A methionine on a helix of the target, flanked by leucines and acidic residues, offered the binder a flexible hydrophobic surface with charged edges. The target was a tetracyclin repressor-like C-terminal domain-containing protein from Actinomycetes, possibly just one domain of it, and the binder was an 89-residue helical minibinder. All structures came from modelling, and every effect on binding was predicted from those structures rather than measured.

Target sequence: MTFPEVSTELRQSLERHRFSLRPQPDARPGEEIVGVVLEDGGETFHAGRVDHHLGLWSAFAVVRNTGLFRLDEMGRHESFEDAVLDVLMSFTYVE

Starting binder sequence: SEVEELLRLAREELRRRGISNDLRSEFAQAVVVIIRHLPGSPPGYDLPENPTPEQIAEVARRRAKTDPRFRRIQRAIFRELFYNPELLQ

The predicted pose of the binder on its target:
């Protein structure tokens, strides 16, 4: 299982904003899945995930839709960073 | 450029509102600025005067799916806020 390289700038910015990346080591063969998590106010929120398959990272964000949460595809990117940013920017904070 | 101008307008609005230390709150307000100032907004995608975070997110998602320029600007502004929170000082 290979974790994508994360630039120092991305890592520091994620930490500053209380986000963390959680690789999924039991992903299916040929896939890599990295969860994006927010820790805020003593609670853990799953912001979404990025899935790597066939050279592309697909970004999925957890969004709120009429009292229900769903996982919506936000985009596909060659860049891991760009996919993570799609998750972060699309994530709807629950209050 | 268009991105730089919209970022400037968003920063000014955040300063007027009293700056939050919360990335998502700041980005939501910047997105409101983008939605209200970007020419060519589709009819029916206007925001109310005091939109909820859910309303902002839904309008932004709809526009981003149909307008690559909006998506590009949205991403650029998020990157500015995410990587450099001192821009609002």
């Amino acid at each position: 299982m290979t974790f994508p390289e994360v630039s120092t700038e991305l890592r520091q910015s994620l930490e500053r904003h209380r986000f963390s990346l959680r690789p999924q080591p039991d992903a299916r063969p040929g896939e890599e899945i990295v969860g994006v998590v927010l820790e805020d106010g003593g609670e853990t929120f799953h912001a979404g995930r990025v899935d790597h398959h066939l050279g592309l990272w697909s970004a999925f964000a957890v969004v709120r839709n009429t009292g229900l949460f769903r996982l919506d595809e936000m985009g596909r990117h060659e860049s891991f960073e760009d996919a993570v940013l799609d998750v972060l920017m699309s994530f709807t904070y629950v209050e | 450029s268009e991105v730089e101008e919209l970022l400037r307008l968003a920063r000014e609005e955040l300063r007027r509102r009293g700056i939050s230390n919360d990335l998502r709150s700041e980005f939501a307000q910047a997105v409101v600025v983008i939605i209200r100032h970007l020419p060519g907004s589709p009819p029916g995608y206007d925001l109310p005067e005091n939109p909820t975070p859910e309303q902002i997110a839904e309008v932004a998602r709809r526009r981003a799916k149909t307008d690559p320029r909006f998506r590009r600007i949205q991403r650029a502004i998020f990157r500015e806020l995410f990587y450099n929170p001192e821009l609002l000082q």

At the start, the binder's fourth helix supplied most of the interface. Its Phe78 lay against target Leu85, Leu88 and Met89, while Phe82 and Tyr83 reached the target helix bearing Leu10 and Ser13. Binder Arg71, Arg75 and Arg79 paired with the acidic edge formed by target Glu81, Asp82 and Asp86. Each trial modified the best design so far, called the parent sequence.

Trial 1 combined L23S in helix 2 with F78S in helix 4 and ranked far worse. Binder Leu23 had rested on target His17, and Phe78 on the patch around Met89. With serines there, no reliable pose emerged. Small polar side chains probably could not cover these surfaces, though neither substitution was tested alone.

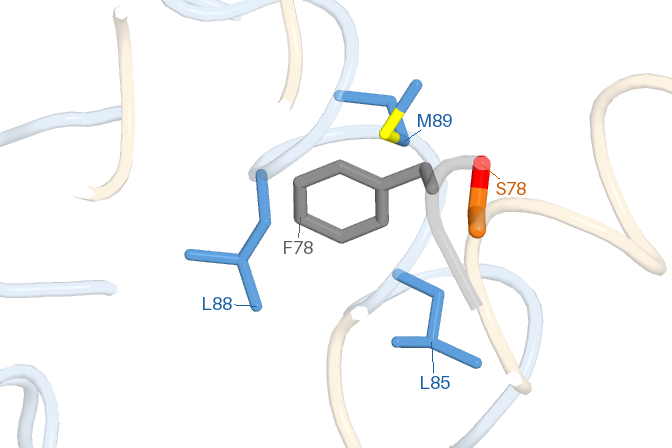
F78S beside target Leu85, Leu88 and Met89, with the old side chain gray, the new one orange and target residues blue. Each close-up shows one of several predicted models, with close polar atoms joined by dashes; a bond that most other predictions lack is treated as absent in the text.

Trial 2, L23Q with E54D in helix 3, gave a much poorer predicted binder. The glutamine only grazed target His17. Aspartate kept the charge of binder Glu54 but lost its salt bridge to target Arg64, plausibly because it was one carbon shorter. Binder Arg75 and Arg79 also lost salt bridges, so the disturbance extended into helix 4.

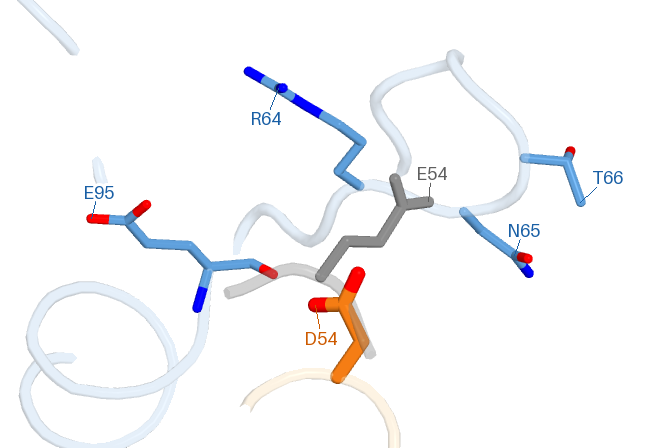
E54D with target Arg64, Asn65, Thr66 and Glu95.

In trial 3, F78M left the ranking about the same. The new methionine touched target Met89 but gave up the ring's contacts with Leu85 and Leu88. A flexible hydrophobic side chain apparently sufficed here, but it offered no advantage and was not kept.

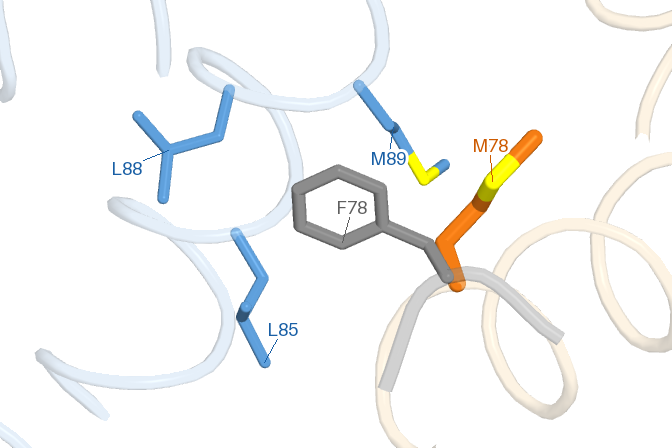
F78M with target Leu85, Leu88 and Met89.

Trial 4 paired R61L in helix 3 with Y83F in helix 4 and ranked level with the parent sequence, which stayed in place. Binder Leu61 retained contact with target Val63 and added Met74. Phe83 packed as the tyrosine had but, lacking a hydroxyl, lost the hydrogen bond to target Glu81. Either that bond mattered little or gains elsewhere offset it, such as a salt bridge from binder Lys65 to target Asp72.

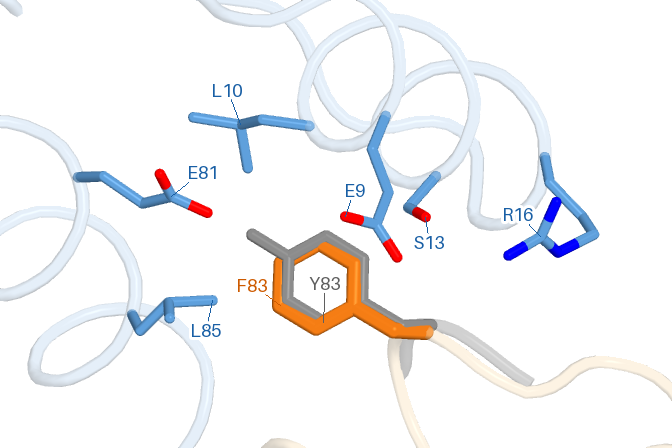
Y83F with target Glu9, Leu10, Ser13, Glu81 and Leu85.

With R71H and F78Y, both in helix 4, trial 5 ranked lower. Binder Arg71 had formed a salt bridge with target Asp86 and a hydrogen bond to the Met74 backbone. Histidine, shorter and mostly neutral, made neither. Binder Tyr78 kept the phenylalanine's contacts, which suggested the arginine as the greater loss, although a hydroxyl on a hydrophobic patch could also have been costly.

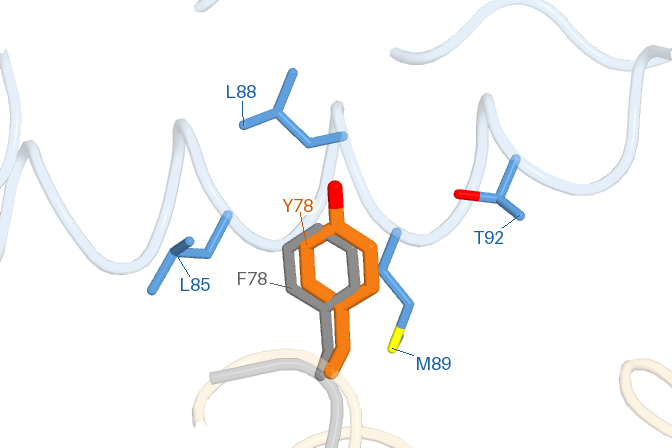
F78Y with target Leu85, Leu88, Met89 and Thr92.

Trial 6, I77V in helix 4, produced a better predicted binder and became the parent sequence. Neither side chain touched the target consistently. Elsewhere, binder Arg24 gained contact with target Glu95, and the binder's Leu88 replaced its Pro85 against target Arg16. Removing a methyl group may have altered how the helices settled, but no direct contact explained the gain.

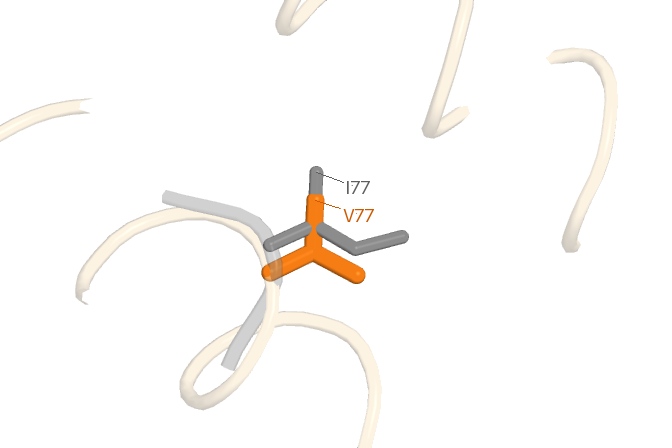
I77V, with no target residue near enough to be drawn.

Trial 7 introduced F78E and F82I in helix 4 and ranked far lower. Binder Phe82 had nestled among target Leu10, Ser13, Leu14, His17, Leu85 and Leu88, whereas isoleucine packed only against Leu85 and Leu88. Binder Glu78 retained only target Met89, and the pose shifted. A charge on the hydrophobic patch and a poorly fitting branched side chain were both plausible causes.

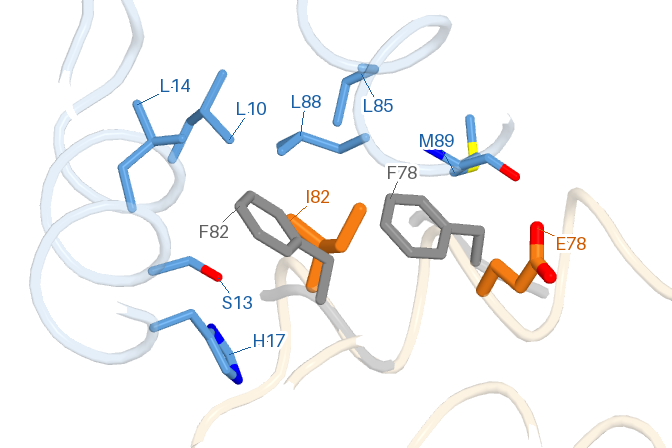
F82I and F78E with target Leu10, Ser13, Leu14, His17, Leu85, Leu88 and Met89.

F82Q alone, in trial 8, made a much poorer predicted binder. The design could no longer be placed on the target with confidence. The leucine-lined pocket that had held the ring was probably a poor home for an amide, which needs hydrogen-bond partners when buried.

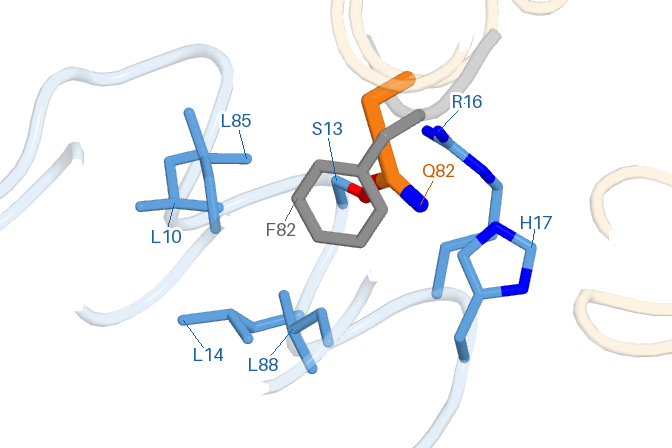
F82Q with target Leu10, Ser13, Leu14, His17, Leu85 and Leu88.

Trial 9 joined I56E in helix 3 to R75F in helix 4 and ranked far worse. Binder Ile56 had leaned on target Tyr93, a contact that glutamate lost. Phe75 kept the arginine's contact with target Met89 and added Asp82, Leu85 and Asp86, but this set a nonpolar ring against carboxylates. Either mismatch could have outweighed the broader packing.

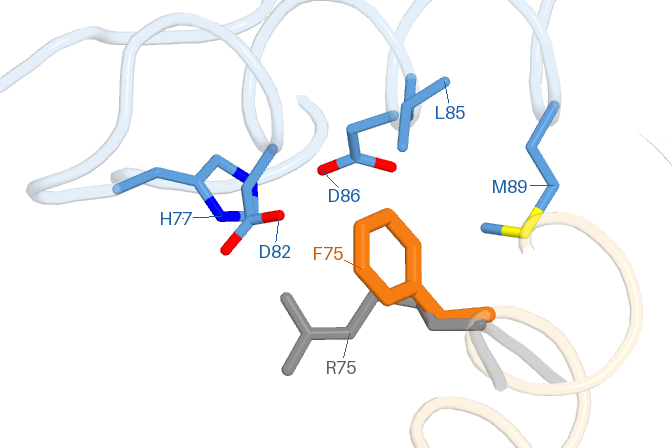
R75F with target His77, Asp82, Leu85, Asp86 and Met89.

In trial 10, I56Y and the loop substitution P85D ranked worse. Binder Tyr56 still met target Tyr93, while Asp85 lost the proline's already faint contact with target Arg16. These small differences did not explain the decline, though extra bulk or a less rigid loop might have contributed.

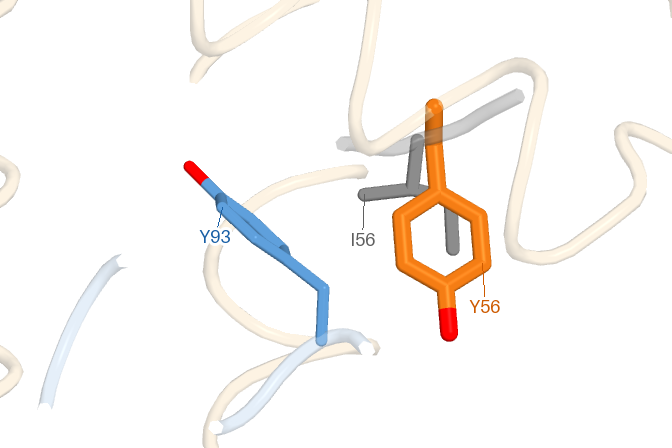
I56Y with target Tyr93.

Trial 11 combined A28P in helix 2 with G44D in a loop and ranked higher, so both entered the parent sequence. Unlike the alanine, binder Pro28 sat against target Thr92 and Tyr93, while position 44 had no lasting target contact before or after. Binder Pro53 also reached Tyr93, and Arg24 gained a hydrogen bond to the backbone of target Val94. A closer fit to this end of the target may have outweighed hydrogen bonds lost from helix 4, but the proline's share was not isolated.

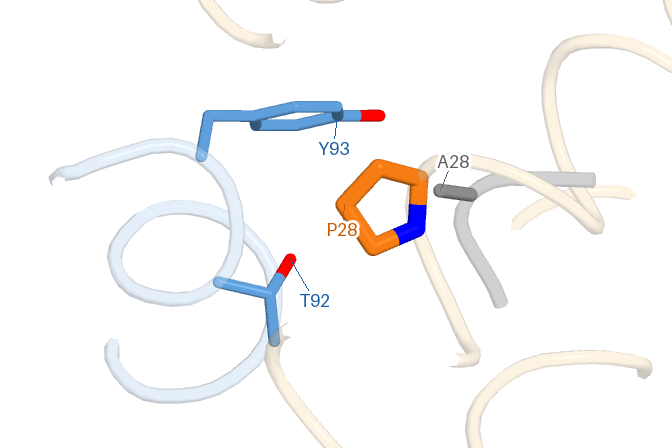
A28P with target Thr92 and Tyr93.

Trial 12, F27I in helix 2 with F82L, ranked far lower. Binder Phe27 had spanned target Met89, Thr92 and Tyr93, and isoleucine held none of them. Leu82 packed only against target Ser13, with backbone hydrogen bonds to Ser13 and Arg16. The binder moved, and its Arg24 and Pro28 lost target Thr92. This trial alone could not apportion the loss between the two rings.

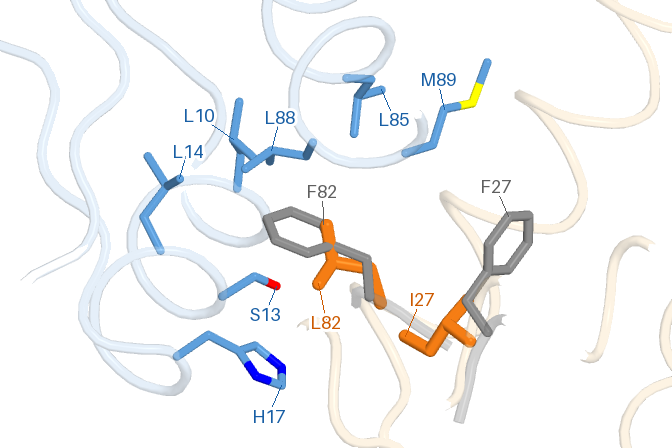
F82L and F27I with target Leu10, Ser13, Leu14, His17, Leu85, Leu88 and Met89.

E26K in helix 2 and Y45E in a loop made trial 13 a better predicted binder, and both were carried forward. Neither position had a persistent target contact before or after, and some packing elsewhere disappeared, including binder Phe27 against target Tyr93. The contacts did not account for the improvement, which may have reflected electrostatics or the binder's own fold.

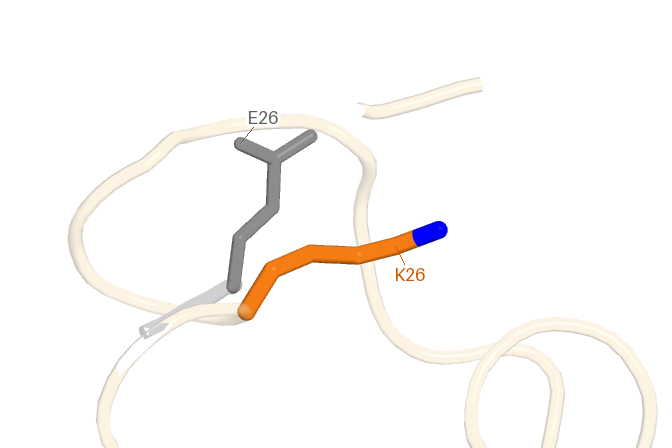
E26K, with no target residue near enough to be drawn.

Trial 14 made the neighboring substitutions K26F and F27L in helix 2 and ranked far worse. Binder Phe26 merely brushed target His17, while Leu27 kept Met89 but lost Thr92. Binder Arg24 again let go of target Thr92 and Val94. The resemblance to trial 12 suggested that Phe27 helped seat helix 2, although it was never changed alone.

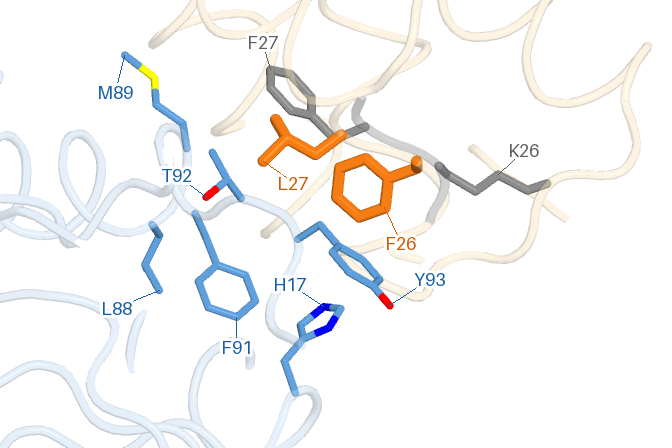
F27L and K26F with target His17, Leu88, Met89, Phe91, Thr92 and Tyr93.

In trial 15, F82L by itself ranked about the same as the parent sequence and was not adopted. Leucine again gave up most of the ring's packing, keeping target Ser13 and making backbone hydrogen bonds to Ser13 and Arg16. Set beside F82Q, this suggested that hydrophobic character mattered more here than aromaticity. It also pointed to F27I, or the combination, as the problem in trial 12, though the parent sequences differed.

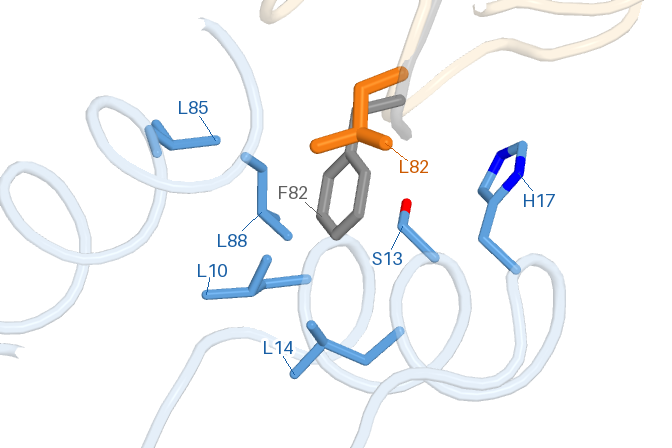
F82L with target Leu10, Ser13, Leu14, His17, Leu85 and Leu88.

Trial 16, I34L in helix 2 with V77L in helix 4, yielded a poorer predicted binder. Neither position engaged the target steadily in either form, and binder Phe27 even regained target Tyr93. The contacts left the result unexplained, with altered packing inside the binder as one possibility.

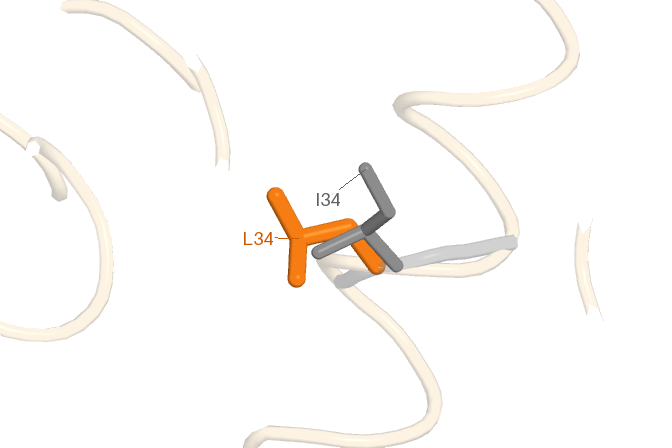
I34L, with no target residue near enough to be drawn.

The best design was therefore that of trial 13, carrying E26K, A28P, G44D, Y45E and I77V. It ranked far better than the start, and its interface was predicted with confidence.

Final binder sequence: SEVEELLRLAREELRRRGISNDLRSKFPQAVVVIIRHLPGSPPDEDLPENPTPEQIAEVARRRAKTDPRFRRIQRAVFRELFYNPELLQ

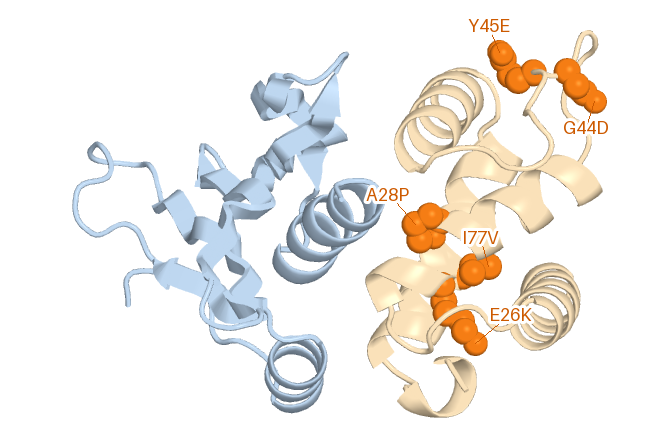
The whole final complex, with the target pale blue, the binder pale orange and side chains that differ from the start as orange spheres.

Overall, the predictions favored a hydrophobic center with complementary charges at its edge. Binder position 78 suited phenylalanine or methionine against target Met89, and position 82 suited phenylalanine or leucine near target Ser13, with an aromatic ring beside it at 83. Binder Leu23 covered target His17, while Arg24, Phe27, Pro28 and Ile56 extended the interface over target Thr92 and Tyr93. At the edge, binder Arg75 and Arg79 matched target Asp86 and Glu81.

The clearest thing to avoid was glutamine at binder position 82. Paired substitutions also argued, less directly, against polar or acidic replacements at 23, 56 and 78, smaller aliphatic side chains at 27, and removing the arginines at 71 and 75. Beyond the contact surface, the predictions favored valine at 77 and the pairing of Lys26 with Glu45, so positions without a steady target contact deserved attention too.